Scientist: The starting design is a 66-residue minibinder: RSAIVREGEYIARNIGDSKEDAILLTKSNMYLMSQVSDDSDDYDELDDIHTHAFARYLDEGIINPQ

Its target is bacterial large ribosomal subunit protein uL24: MRIKRGDEVEIISGKDKGKRGRVLHAYPQVNKVLVEGLNIIVKHQKPRQSGKTGRSGVQQLQEGGRIEKPAPLFVPKVMIVCPHCNRPTRVGYSYQEGEGKPAQRKRRNCKHPECGQTLD

Backbone model:
């Protein structure tokens, strides 16, 4: 997955198209990223009974309600914003010269020809 | 409601509670969304359906951030 935690991204499809935010978390198993302040869902938290209180009962039924929280977006719905040219870009890979395994030398770069700078 | 959105709802309602099921839900929804324009109401509805179904996997710790 090309997108990492801390990248700035722009949403390119759906309700939040054109908006930008920073990646808080990545979920490679499901090809999704969590973007700060974007893709907000409403979740109805159901009341819950306390499961751990013996006789004391200090923790009662937890109140439910309407909760708004960000939900992960599919990676194809976002593009990384290059910090150098400030445009959404596809990510290329380049290998840094040096010693070590190829995976350790791989760097992400901006694919705009006038920029081409590393995103790492 | 279009037929493709009804299919997405059916999948989300009948999907199980495992990590493998979360992956299957994700793949199924991405396939359905690829069949409609990203500017369409069907795209937005499919996205909403999957997002709400997926939130449970996160809350239960079945899918975790890196």
């Amino acid at each position: 997955m090309r997108i990492k935690r801390g990248d700035e991204v722009e949403i390119i499809s759906g309700k939040d198209k054109g908006k930008r935010g920073r990646v808080l978390h990545a979920y490679p198993q499901v090809n999704k990223v969590l973007v700060e302040g974007l893709n907000i869902i409403v979740k109805h938290q159901k009341p819950r009974q306390s499961g751990k209180t013996g006789r004391s009962g200090v923790q009662q039924l937890q109140e439910g309600g309407r909760i708004e929280k960000p939900a992960p977006l599919f990676v194809p719905k976002v593009m990384i914003v290059c910090p150098h040219c400030n445009r959404p870009t596809r990510v290329g890979y380049s290998y840094q010269e040096g010693e070590g395994k190829p995976a350790q030398r791989k760097r992400r770069n901006c694919k705009h020809p006038e920029c081409g700078q590393t995103l790492d | 409601r279009s037929a493709i959105v009804r299919e997405g709802e059916y999948i989300a309602r009948n999907i199980g509670d495992s990590k493998e099921d979360a992956i299957l839900l994700t793949k199924s929804n991405m396939y359905l969304m690829s069949q409609v324009s990203d500017d369409s109401d069907d795209y937005d509805e499919l996205d909403d359906i999957h997002t709400h179904a997926f939130a449970r996997y996160l809350d239960e710790g079945i899918i975790n951030p890196q």

How does it sit?

Colleague: All structures and binding outcomes here come from computation, not experiment. Binder helix 2 rests T26, M30 and M33 against target F74. Helix 3 covers target I41 and P72 and pairs acidic side chains with target K43, K69 and K77. The binder's tail runs along target H25 to P28.

Scientist: How would you describe the impact of the binder mutations T51Y/Q66V?

Colleague: Strongly negative, by prediction. Originally, T51 meets target I41, while Q66 touches target P28 and makes a backbone hydrogen bond with target A26. The variant has no reliable placement, so its contacts cannot explain the loss. The starting design remains the parent, the best so far.

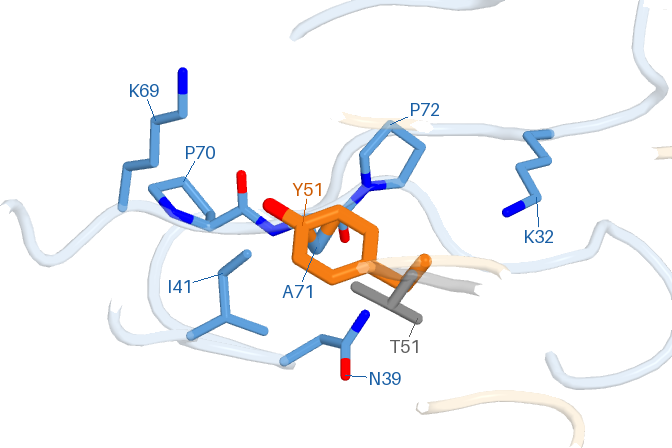
T51Y near target N39, I41 and A71, with the old side chain gray, the new one orange and target residues blue. These views use one predicted model apiece and draw its polar contacts as dashes; the text goes by what most predictions agree on, which may be fewer bonds.

Scientist: Tighter or looser binding after A22Y/D47N/P65N?

Colleague: Much looser, as modelled, with no dependable pose. Binder A22 only grazes target V30, D47 forms a salt bridge with target K77, and P65 lies against target H25 and Y27. Losing the charge or proline's rigidity could hurt, but this step cannot separate the causes.

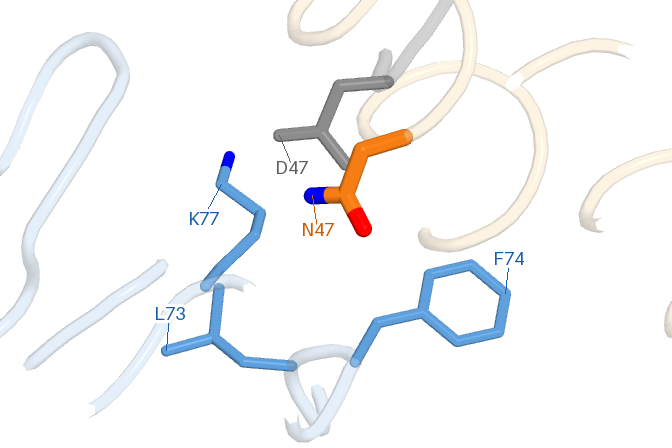
D47N beside target L73, F74 and K77.

Scientist: Is the A55D variant predicted to be the better binder?

Colleague: Yes, predicted far better, and it becomes the parent. On helix 3, alanine hardly reaches target I41. Aspartate packs against target I41 and K69 and forms salt bridges with K43 and K69. Placing negative charge between these lysines probably explains the gain. Binder N64 also picks up a backbone hydrogen bond to target Q29.

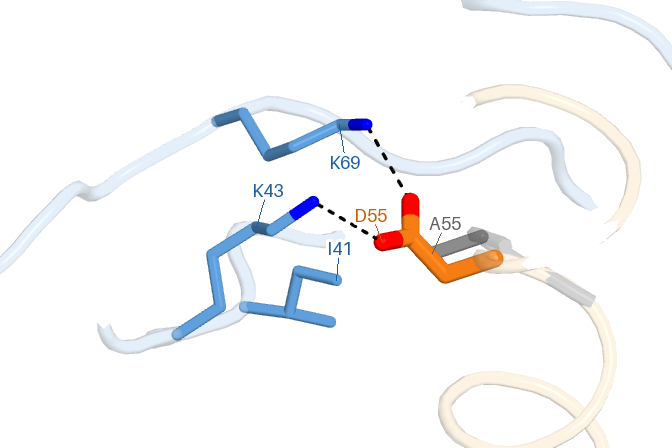
A55D with target I41, K43 and K69.

Scientist: In which direction does D48Y/F54L/P65V shift affinity?

Colleague: Sharply downward, the prediction says, so the parent stays. Tyrosine cannot keep D48's salt bridge to target K15. The other mutations alter side chains that rest on the target, F54 on its V30 and K32, and P65 on its H25 and Y27. Where the variant sits is uncertain, as is the culprit.

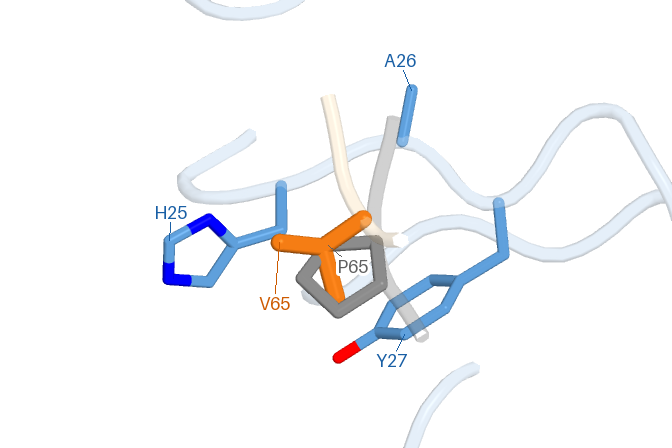
P65V beside target H25, A26 and Y27.

Scientist: I23V/T26F/N64W: good idea or bad idea for binding?

Colleague: Bad; predicted binding drops steeply. V23 and W64 find no stable contact, and F26 keeps target F74 but gives up V30. The binder shifts, taking its M33 and H50 off target F74 and its I63 off target V30. Added bulk may unseat it, though no mutation is isolated.

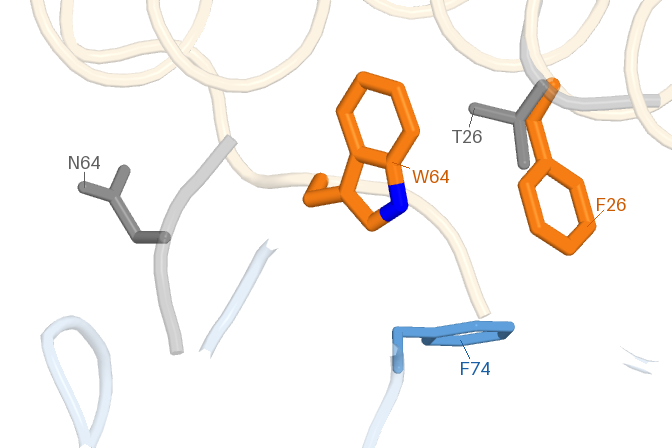
T26F and N64W with target F74, the old binder overlaid on the new pose.

Scientist: What does T51D/D59E do to complex formation?

Colleague: It is predicted to be favoured, and both mutations carry forward. On helix 3, T51 merely brushes target N39, I41 and A71, whereas D51 hydrogen-bonds to the asparagine and packs against the other two. E59 retains the salt bridges to target K43 and K69, and binder K19 now meets target Q29. The closer fit at 51 may help, but either mutation could contribute.

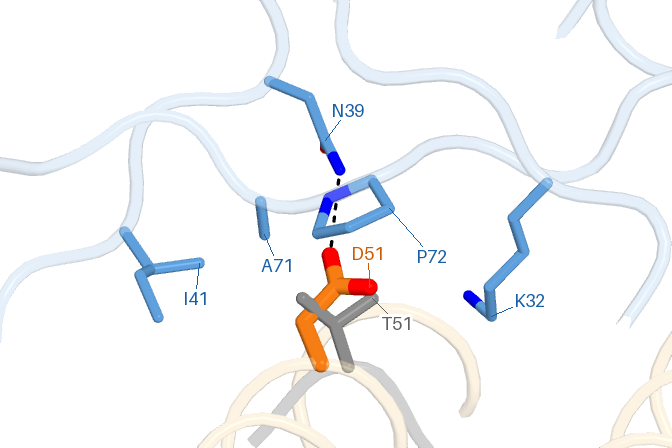
T51D among target N39, I41 and A71.

Scientist: What impact does H52Y have on binding?

Colleague: Negligible, by prediction, so the parent keeps histidine. Both side chains touch target I41 and hydrogen-bond to the backbone of target V42. Tyrosine adds packing against that valine, while binder D48 pairs with target K15 and binder D55 leans on target K43. These extra contacts bring no evident benefit.

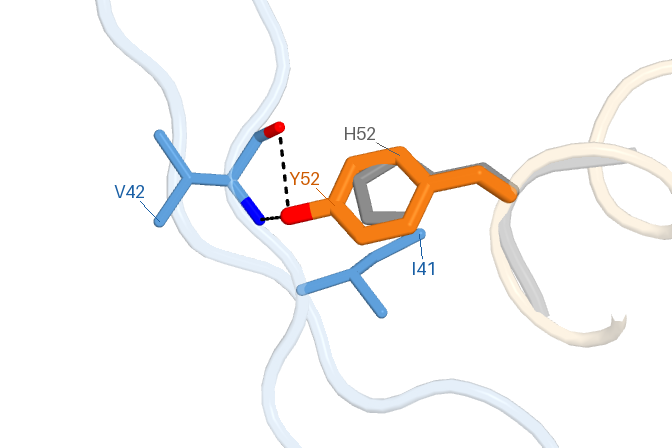
H52Y beside target I41 and V42.

Scientist: Tighter or looser after D51S/D55Y/E59D?

Colleague: Looser, as computed. S51 keeps the hydrogen bond to target N39 but loses its packing. Y55 trades its salt bridges for contact with target A71 and a hydrogen bond to the backbone of target P70. D59 reaches target K43 but no longer K69. The new contacts seemingly cannot replace the lost charge pairing.

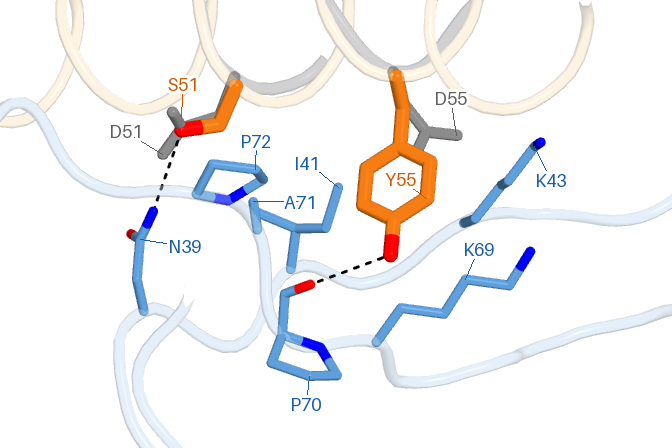
D55Y and D51S with target N39, I41, K43, K69 and P70.

Scientist: Is T26S predicted to bind better than the parent?

Colleague: No, predicted far worse. On helix 2, threonine nestles against target V30 and F74, and with serine the binder cannot be placed reliably. Serine lacks threonine's methyl group, so this parent may depend on that small piece of nonpolar packing.

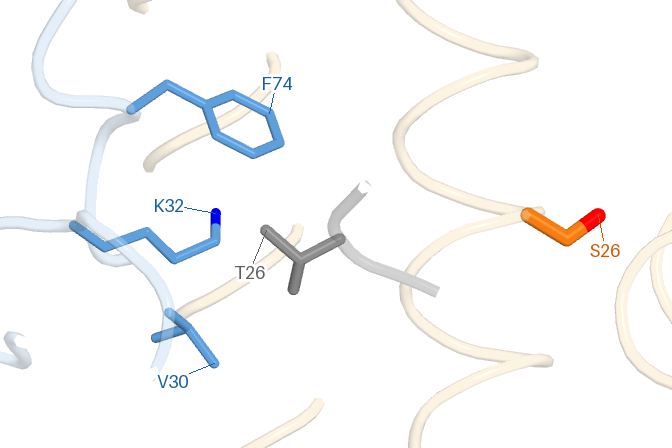
T26S near target V30, K32 and F74, the variant overlaid on the earlier design's pose.

Scientist: Which way does I23F/E59D/N64G move affinity?

Colleague: Far downward, as modelled, leaving no trustworthy pose. Binder I23 only skims target Q29 and V30, as binder N64 does target Y27, while E59 bridges to target K43 and K69. A bulkier helix residue, a shorter acid or a more flexible tail could each be responsible.

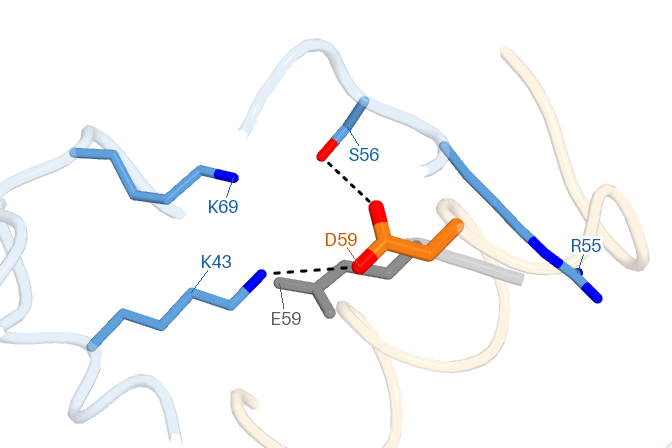
E59D with target K43, R55, S56 and K69.

Scientist: Is T26Y/D47N/F54W a good idea for binding?

Colleague: A bad one; computed binding falls a long way. Y26 still touches target V30 and F74, and W54 still touches target V30 and K32. N47 exchanges the salt bridge with target K77 for a hydrogen bond to target N39, and binder K19 leaves target Q29. Lost charge or crowding may matter, but the contacts hardly explain so large a drop.

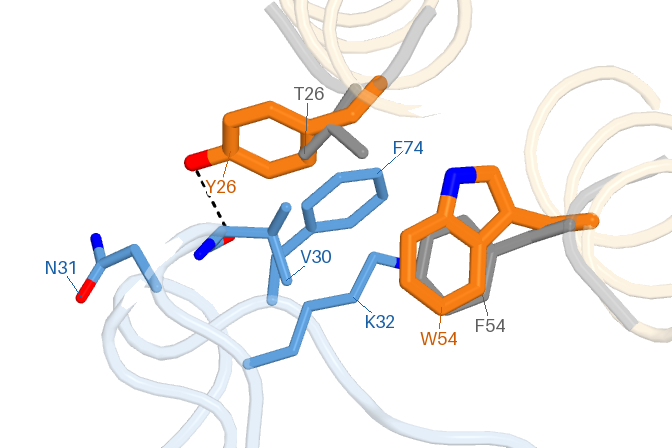
T26Y and F54W with target V30, N31, K32 and F74.

Scientist: How does T26S/N29F/H52Y affect complex formation?

Colleague: The prediction favours it, making this the new parent. S26 holds threonine's contacts with target V30 and F74, F29 replaces asparagine against target F74, and Y52 adds packing on target V42. Binder M30 moves from target P76 to N31 and binder D48 pairs with target K15, while binder K19 and D51 lose their packing on target Q29 and I41, respectively.

Alone, T26S is very harmful and H52Y neutral. Perhaps the ring of F29 supplies the nonpolar surface that serine lacks, but N29F has no step of its own to confirm that.

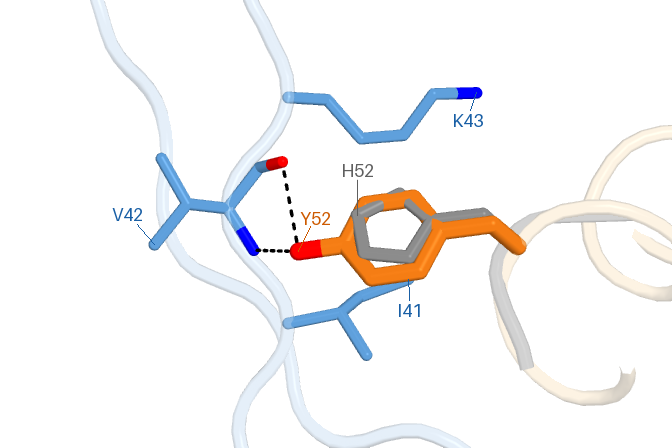
H52Y with target I41, V42 and K43.

Scientist: How would you describe the effect of D38Y/D55E/P65T?

Colleague: Negative, by prediction. In the binder's loops, Y38 still meets target S13, and T65 still meets target H25 and Y27. But E55 loses the salt bridge to target K43, binder E59 loses its bridge to target K69, and binder Y43 leaves target G14. The longer acid at 55 may fit the lysines less well, though the loop mutations could also count.

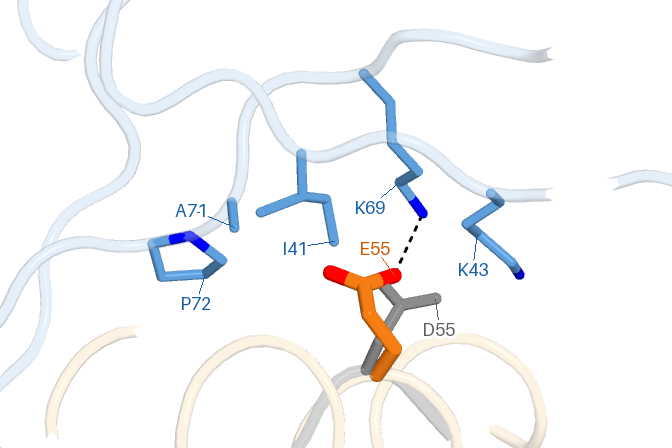
D55E among target I41, K43 and K69.

Scientist: Tighter or looser with L58F?

Colleague: Looser, as modelled. This helix 3 leucine lies against target Y27 and P72, and phenylalanine reaches target V30 as well. Binder F54 gains contact with target K32, while binder S26 hydrogen-bonds to the backbone of target V30 and leaves target F74. The larger ring may disturb neighbouring packing more than it adds.

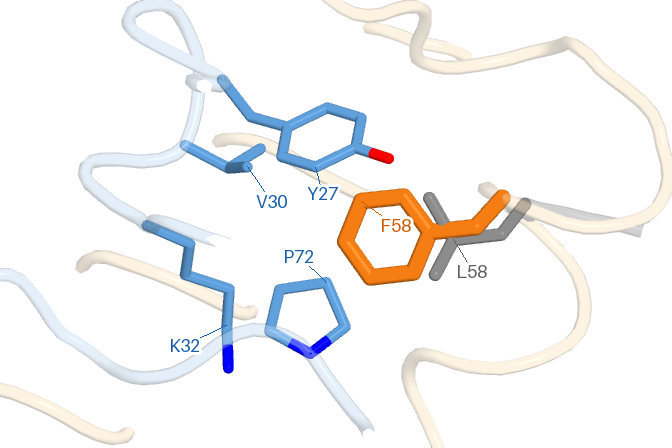
L58F among target Y27, V30, K32 and P72.

Scientist: Is D48E/D51E predicted to be the better binder?

Colleague: No, predicted worse. E48 loses the salt bridge to target K15. E51 keeps the hydrogen bond to target N39, but loses the parent's salt bridge to target K32 and moves from target A71 to I41, which binder D55 no longer touches. Charge is unchanged, so side-chain length probably matters along this part of helix 3.

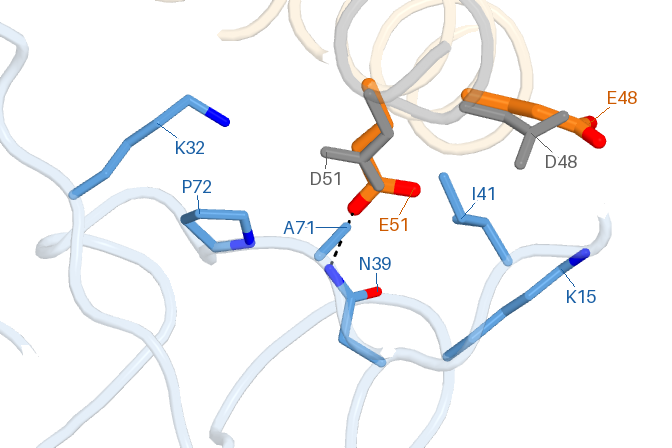
D51E and D48E with target K15, K32, N39 and I41.

Scientist: In which direction does Y52M/Q66Y shift affinity?

Colleague: Downward, the prediction says. M52 keeps target I41 but loses both the packing and the backbone hydrogen bond at target V42, having no side-chain donor. Y66 preserves glutamine's contacts. Binder D51 swaps its bridge to target K32 for packing on I41, binder F54 gains target K32, and binder S26 leaves target F74. The missing hydrogen bond is a plausible cause, but is not isolated.

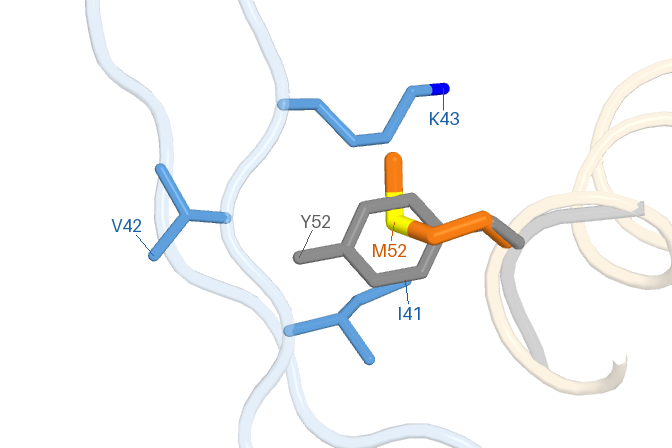
Y52M beside target I41, V42 and K43.

Scientist: Which design is best overall?

Colleague: The one carrying T26S/N29F/T51D/H52Y/A55D/D59E, with a confidently modelled interface and far better predicted binding than the start: RSAIVREGEYIARNIGDSKEDAILLSKSFMYLMSQVSDDSDDYDELDDIHDYAFDRYLEEGIINPQ

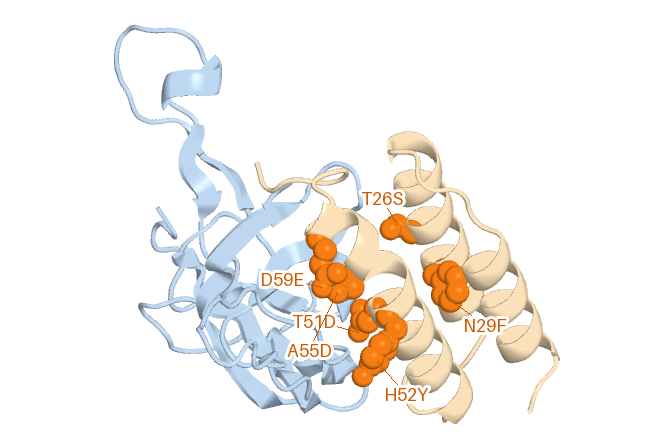
The final complex, with the target pale blue, the binder pale orange and side chains that differ from the start as orange spheres.

Scientist: What does this target want from a binder?

Colleague: The predictions favour an acidic helix 3 facing the target's lysines. The clearest case is binder D55, which joins E59 at target K43 and K69. Binder D47, D48 and D51 pair with target K77, K15 and K32, respectively. Reach seems important, with aspartate preferred at 48, 51 and 55 and glutamate at 59, although those length comparisons come from combined mutations.

They also favour nonpolar cover for target F74, supplied by binder F29, M30 and M33, and leucine over phenylalanine at binder position 58. Position 52 suits a ring that can donate a hydrogen bond, tyrosine or histidine. Binder F54 rests on target V30, and the tail stays along target H25 to P28.

Variants that remove those acids, replace binder P65 or put a large ring at position 26 all fare worse, though always alongside other mutations. At 26 the predictions favour a small side chain, with serine succeeding only in company with N29F/H52Y.